The starting design is a 69-residue minibinder that lays two strands, a long loop and a helix against its target, the putative alkylated DNA repair protein alkB (possibly a single domain of it). All structures and binding effects described here are computed, not measured.

Target sequence: MYAVCMFQKSLKHRRVKHFGYEFHYENNTVDKDKPLPGGLPDICNSILEKWLKEGYIKHKPDQLTINQYEPGHGIPAHIDTHSAFEDEIISLSLGSEIVMDFKHPEGVTVQVMLPRRSLLVMTGESRYLWTHGYVL

Starting binder: MSEEEVKEKSFNFKGISLKIIPFGGSSVNLPFQLNFSRGGDPPPDEEPPDIEPEVMKEVEKALEDILNQ

Here is the predicted structure of the unmutated complex.
């Protein structure tokens, strides 16, 4: 466990860009009282409106984090617990296939292939019970 | 993955429920993940550096391609 946690943290080398509200790295939270100027990029608002119209997503998010990874880096297994207004985790992969690992608390592991240029929407157990992580 | 057709896939196995919507299109390798939610990754040891402005233009172009499909 300790060695796995240290290895997983070394995987998190990335560059980021946040839109929507200020992001506080000390506790990994979004500050709703401090909107960033400009909100989400116009292109993202257009895409989100299209995805709403097409029924791919049910709610329009007001926060965006863009992560840029190097090959061999990614995010260790976790559960996203900070989405206060939406049950959906909405993630867009650009340019690279990603194998996402899901792990059940009882030990079962499932791998799901995310094609490059694909939208992932996670709900239910995949969002709230299974941990997920990936390496690019 | 075919450019001629976007095909939604719903994955439901052992309680995992996902929608995966491939968009196809240009094949520039862009190692980006865009998260449209407030859920966070585990806290980093230190604040990550910002994406360079020139690189953000590549992300914008890829988004334009997706929008126009």
């Amino acid at each position: 466990m300790y060695a796995v946690c240290m290895f997983q943290k070394s995987l998190k080398h990335r560059r980021v860009k946040h839109f929507g509200y200020e992001f506080h790295y000390e506790n990994n939270t979004v500050d709703k009282d401090k909107p960033l100027p400009g909100g989400l990029p116009d292109i993202c608002n257009s895409i989100l409106e299209k995805w709403l119209k097409e029924g791919y997503i049910k709610h329009k998010p007001d926060q965006l984090t863009i992560n840029q990874y190097e090959p061999g880096h990614g995010i260790p297994a976790h559960i996203d617990t900070h989405s206060a207004f939406e049950d959906e985790i909405i993630s867009l992969s650009l340019g690279s296939e990603i194998v996402m690992d899901f792990k059940h608390p009882e030990g079962v592991t499932v791998q799901v292939m995310l094609p490059r240029r694909s939208l992932l929407v996670m709900t239910g157990e995949s969002r709230y019970l299974w941990t997920h992580g990936y390496v690019l | 993955m075919s450019e001629e057709e976007v095909k939604e896939k719903s994955f439901n196995f052992k309680g995992i429920s996902l929608k995966i919507i491939p968009f196809g299109g240009s094949s520039v390798n862009l190692p980006f993940q865009l998260n449209f939610s407030r859920g966070g990754d585990p806290p980093p040891d230190e604040e990550p550096p910002d994406i360079e402005p020139e690189v953000m233009k590549e992300v914008e172009k890829a988004l334009e391609d997706i929008l126009n499909q």

The binder's second strand pairs with the target strand running through L119 and V121. Its third strand slots between two target strands, hydrogen bonding to the backbones of T65, N67 and Y69 on one side and I90, L92 and L94 on the other. The loop then crosses target R14 to V16, and the helix rests on target I43 and I47. Each design below makes two swaps in the parent, the best binder so far.

The first design carries E8S and E64S. Binder E8, in the first strand, grazes target Y56, while E64 in the helix lies against target I43. With these swaps, predicted binding appears unaffected, and the parent stands. S8 has no lasting contact and S64 only brushes I43, so neither glutamate seems to contribute much.

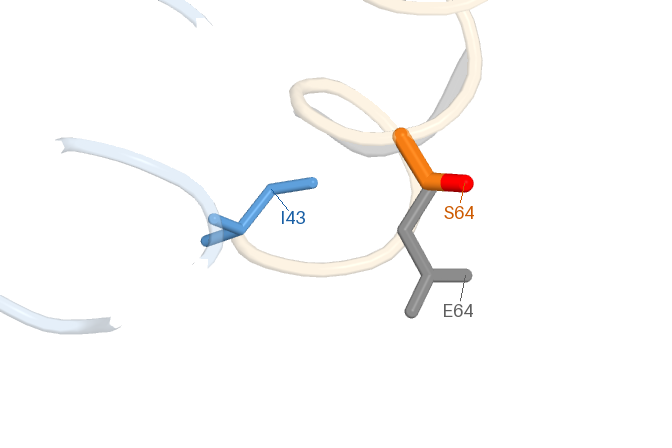
E64S beside target I43, with the old side chain in gray, the new one in orange and target residues in blue. Dashes in these pictures mark polar contacts in a single prediction; the text goes by what most predictions agree on, which may be fewer bonds.

F32W and L63W enlarge two hydrophobic residues. F32, in the third strand, contacts target Q68 and L94 and bonds to the L94 backbone; L63, in the helix, meets target I43 and I47. The target is expected to be bound less well than by the parent. W63 reaches more residues, but W32 shifts to target E70 and gives up the backbone bond. The indoles may be too bulky to preserve the fit.

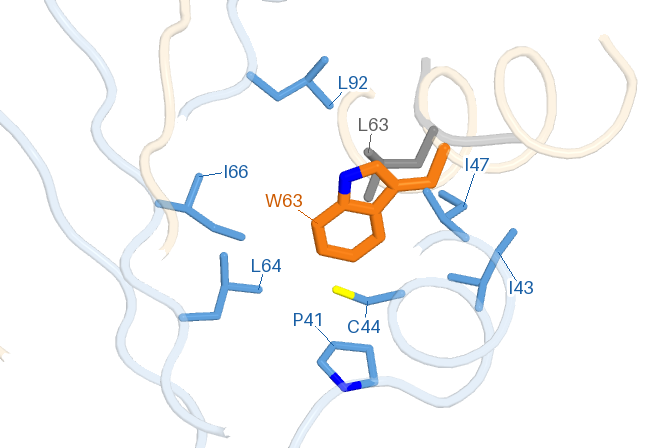
L63W among target P41, I43, I47, L64 and I66.

The next design combines K19V with I66K. K19, in the second strand, bonds to the backbones of target G55 and Y56 and pairs with target V121; the helix residue I66 touches target L92. By the calculation, these swaps severely compromise binding. V19 rests on Y56 with none of those bonds, and K66 moves to target I47. Broken strand pairing and a charge on a nonpolar surface are both plausible causes.

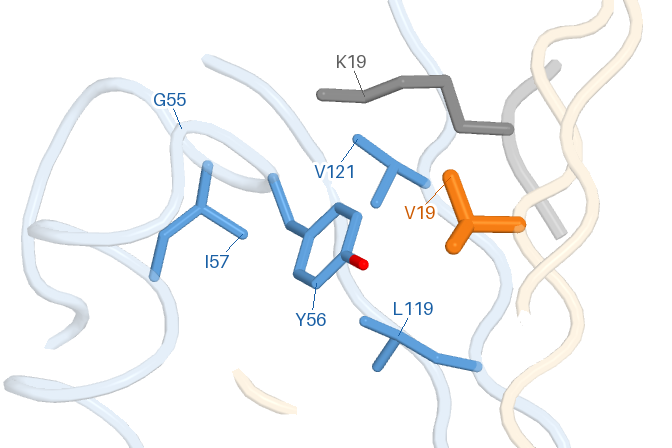
K19V near target G55, Y56 and V121.

E8Q and F11I alter the first strand, where E8 skims target Y56 and F11 skims target V110 and V112. The prediction is of little change in affinity, so the parent is kept. Q8 remains peripheral and I11 settles against V112, suggesting that an aromatic ring is unnecessary here.

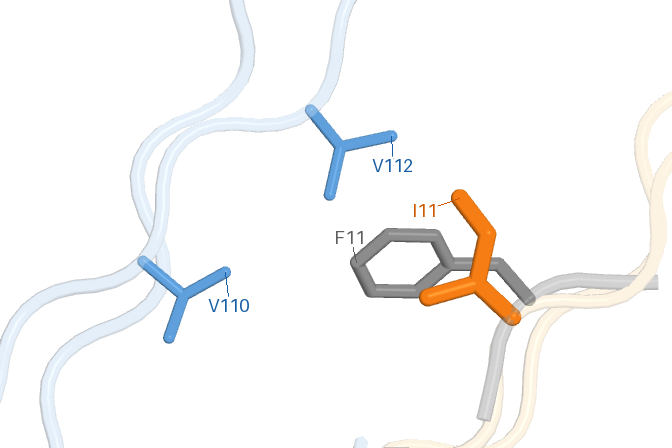
F11I with target V110 and V112.

Q33M and F36M both fall in the third strand. Q33 hydrogen bonds to target S91 and S93, and F36 fills a pocket of target C44, L48, W51, P61, L64 and I90. Introducing the methionines is predicted to lower binding. Both keep their backbone pairing, but M33 loses the serine bonds and M36 no longer reaches C44 or L48. Either the lost polar partners or the emptier pocket could be responsible.

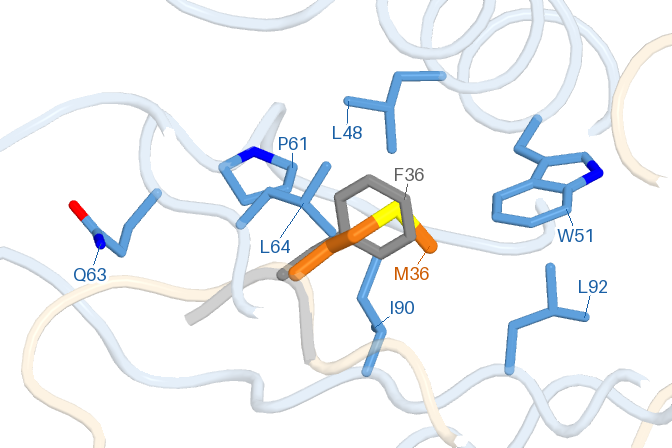
F36M amid target L48, W51, P61, L64 and I90.

In the same strand come P31S and N35Y. P31 pairs with and leans on target Y69; N35 pairs with target T65 and hydrogen bonds to target S91. This design's modelled grip is looser than the parent's. S31 gains bonds to target S96, whereas Y35 trades the S91 bond for nonpolar contact with target I89 and S91. A large ring may suit this polar spot poorly, though the two effects are not separated.

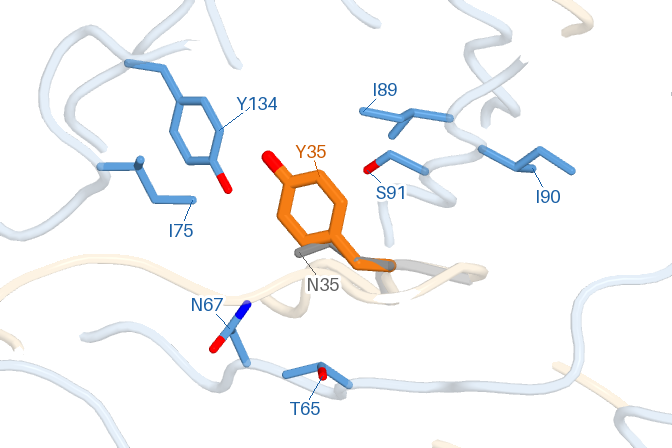
N35Y near target T65, I89 and S91.

F32N and L63N put small amides where the binder meets target Q68 and L94 with its strand, and target I43 and I47 with its helix. In their presence, predicted binding appears greatly diminished. No reliable pose emerges, so new contacts cannot be described. Stripping hydrophobic side chains from both sites probably removes support that the complex needs.

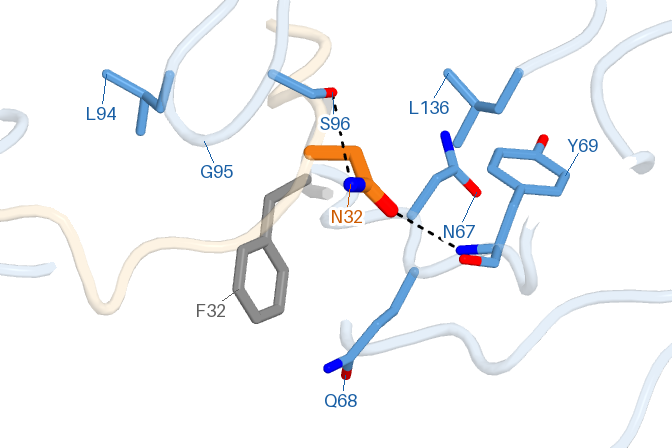
F32N with target Q68, Y69 and L94.

F36Y adds a hydroxyl to the ring in the pocket by target W51, and E64T shortens the helix residue beside target I43. The target should be bound more weakly than by the parent, according to the model. Y36 keeps target P61, L64 and I90 but loses C44, L48, W51 and the backbone bond to I90; T64 hardly meets I43. Since serine was tolerated at binder position 64, the likelier cause is a hydroxyl that this oily pocket cannot accommodate.

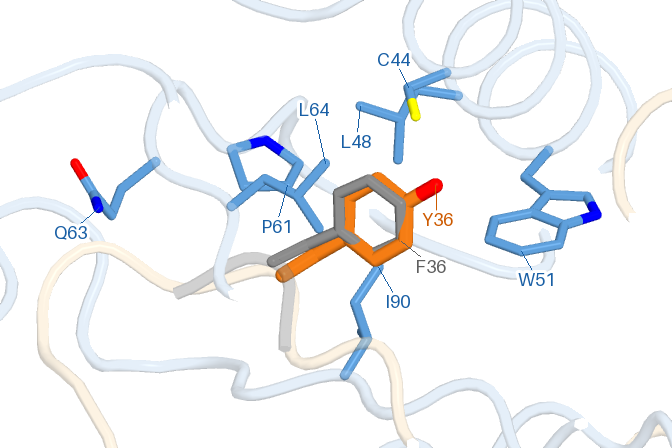
F36Y with target C44, L48, W51, P61, L64 and I90.

Another design pairs G15Q with L67F. G15, in a loop, lies just within reach of target E125, S126 and W130, while L67 in the helix covers target I43, S46 and I47. Computationally, the pair appears neutral and is not adopted. Q15 finds no steady partner, and F67 keeps the leucine's contacts while extending along target K50. This end of the helix seems to have room for a ring without profiting from it.

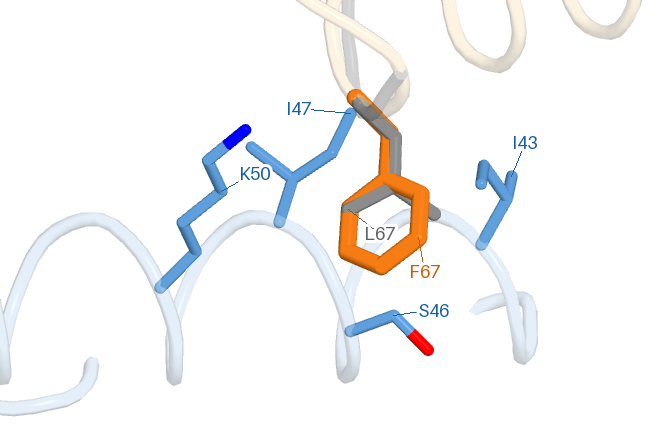
L67F against target I43, S46, I47 and K50.

F11W and N35D revisit the light contact with target V110 and V112 and the hydrogen bond to target S91. The forecast is for much the same affinity, leaving the parent in place. W11 rests on V112, and D35 keeps the S91 bond and adds one to target N67. Unlike tyrosine, aspartate preserves the size and hydrogen-bond acceptor of asparagine, which may be why it is tolerated.

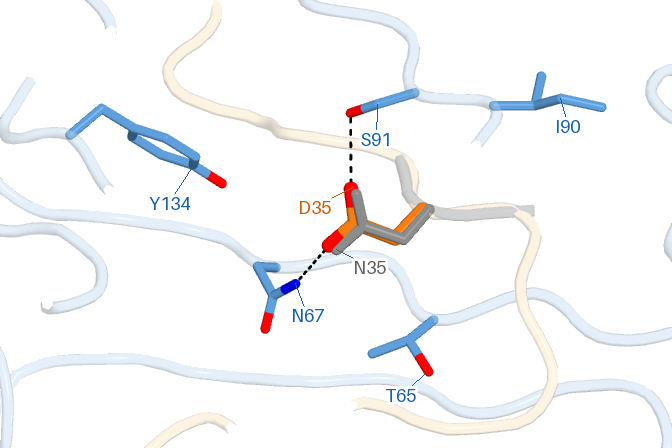
N35D near target T65, N67 and S91.

S17D changes a second-strand residue whose backbone bonds to target T123 and S126, and A62N changes a helix residue touching target L94. Introducing them is expected to leave binding intact, and the parent again stands. N62 still touches L94, while D17 keeps only the S126 bond. The T123 bond, also missing from several weaker designs, thus seems an insufficient explanation for their losses.

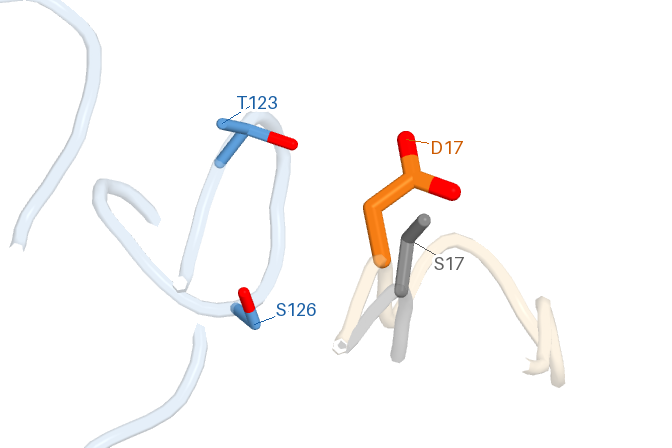
S17D beside target T123 and S126.

L34G removes a third-strand side chain set among target L64, I66, L92 and L94. It comes with R38K, in the loop, where the arginine forms a salt bridge with target D62 and lies near the like charge of target K32. The computed grip is looser than before. G34 loses all that packing, and its backbone bond moves from L92 to L94; K38 touches target P61 without the salt bridge. A cavity and a more flexible strand are likely costs, although the lysine may share the blame.

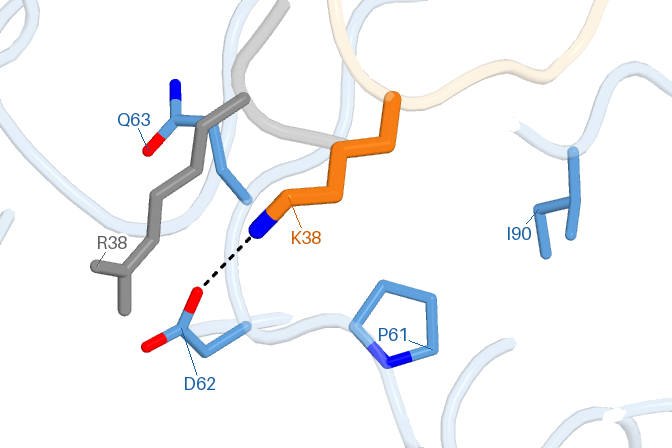
R38K near target P61 and D62, with the old binder laid onto the new pose.

P31Q replaces the proline against target Y69, and D50P replaces a loop residue whose backbone bonds to target R15. With both present, modelled binding appears unaffected, and neither is carried forward. P50 keeps its bond, and Q31 holds the Y69 pairing while adding hydrogen bonds to target S96. Those extra bonds bring no evident net benefit in this combination.

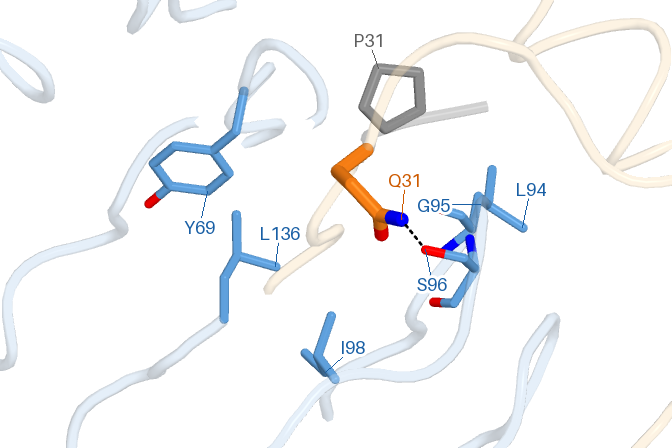
P31Q with target Y69, G95 and S96.

P22T and V28L act on lightly engaged positions: P22, in the second strand, grazes target R117 and S118, and V28, in the following loop, has no consistent contact. The target is predicted to be bound better than by the parent, and this design becomes the new parent. T22 lies against target P115, L28 reaches target L94, and binder S27 gains a hydrogen bond to target R116. Threonine suits a strand better than proline and leucine reaches farther than valine, so either could help.

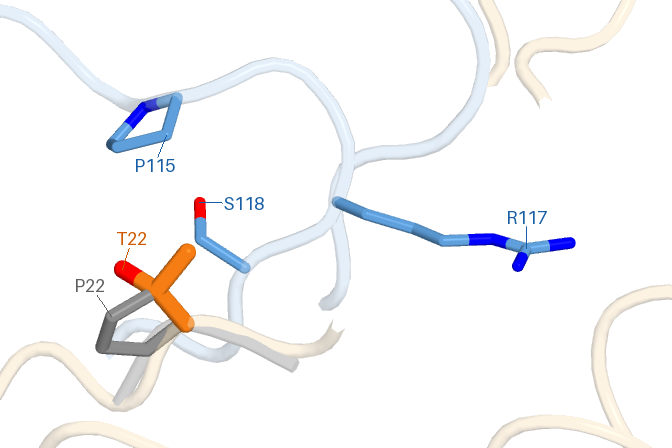
P22T near target P115, R117 and S118.

On this parent, V6R changes a loop residue that skims target Y56, and K19L replaces the lysine bonded to target G55, Y56 and V121. In the calculation the swaps appear neutral, and they are set aside. R6 bonds to Y56 and forms a salt bridge with target E54, but approaches the positive target K50. L19 loses the bonds to G55 and Y56 yet, unlike valine earlier, keeps the V121 pairing. The lysine's charge therefore looks dispensable, unless R6 compensates.

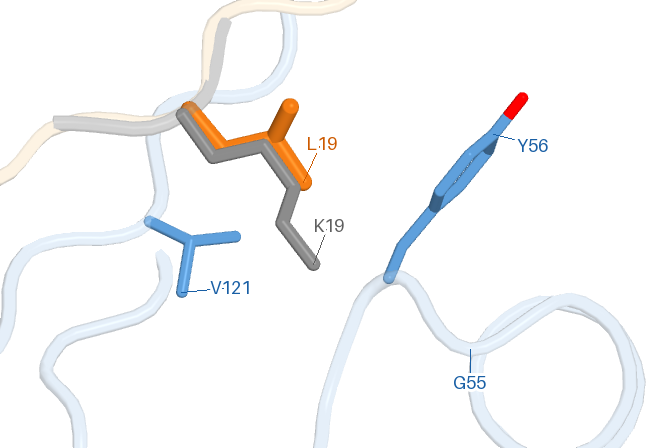
K19L with target G55, Y56 and V121.

F11L and L28H come next. In this parent F11 rests on target V110 and V112, and L28 on target L94. The model points to no real change in affinity, so the parent is retained. L11 keeps V112, while H28 only brushes L94 and target R116. Leucine's contact at binder position 28 thus seems inessential, which cautions against crediting it alone for the earlier gain.

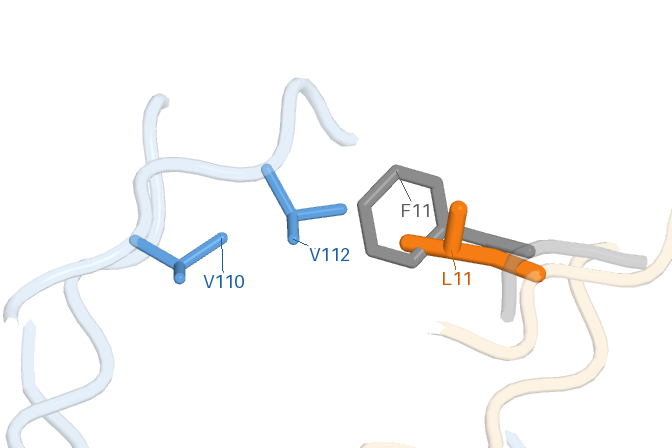
F11L beside target V110 and V112.

P31Q returns, now with D41P. Here P31 pairs with target Y69 and touches target S96 and L136. D41, in the long loop, bonds through its backbone to target N28, touches target I75 and sits near the negative target D80. Introducing the pair is predicted to raise binding, and both swaps are kept. Q31 bonds to the backbones of target L94 and S96, while binder P41 merely grazes target Y21, Q63 and H82. Proline may help by removing a charge repulsion or stiffening the loop. P31Q was neutral with a different partner and parent, so its share is uncertain.

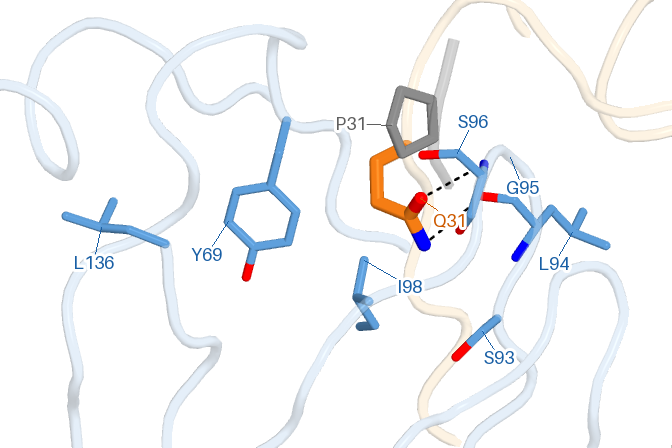
P31Q among target Y69, L94, G95 and S96.

This design is the best overall. It carries P22T, V28L, P31Q and D41P, has a confidently modelled interface, and is predicted to bind far better than the start.

Final binder: MSEEEVKEKSFNFKGISLKIITFGGSSLNLQFQLNFSRGGPPPPDEEPPDIEPEVMKEVEKALEDILNQ

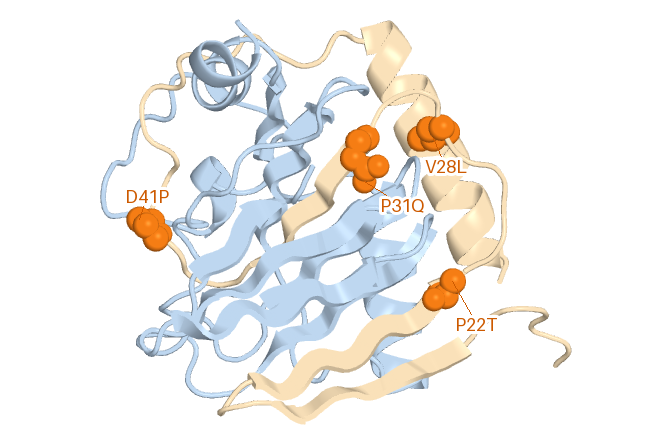
The whole final complex, with the target in pale blue, the binder in pale orange and the side chains that differ from the start as orange spheres.

For this target, the predictions favor paired strands supported by well-fitted hydrophobic side chains. On the binder, that means phenylalanine at 36 for the pocket by target W51, leucine at 34 and phenylalanine at 32 around target L92 and L94, and aliphatic helix residues at 63 and 66. Between these, glutamine at 33 and asparagine or aspartate at 35 supply hydrogen bonds to the target's serines. In the second strand, L18, I21 and F23 cover nonpolar target surface in the model, though they were never varied.

The favored changes lie at the margins: threonine at 22 with leucine at 28, and glutamine at 31 with proline at 41. Binder positions 8, 11, 15 and 64 appear permissive. Because swaps came in pairs, individual blame is inferred, but the predictions argue against tryptophans or asparagines at 32 and 63, glycine at 34, tyrosine at 35 or 36, methionines at 33 and 36, and valine at 19 combined with lysine at 66.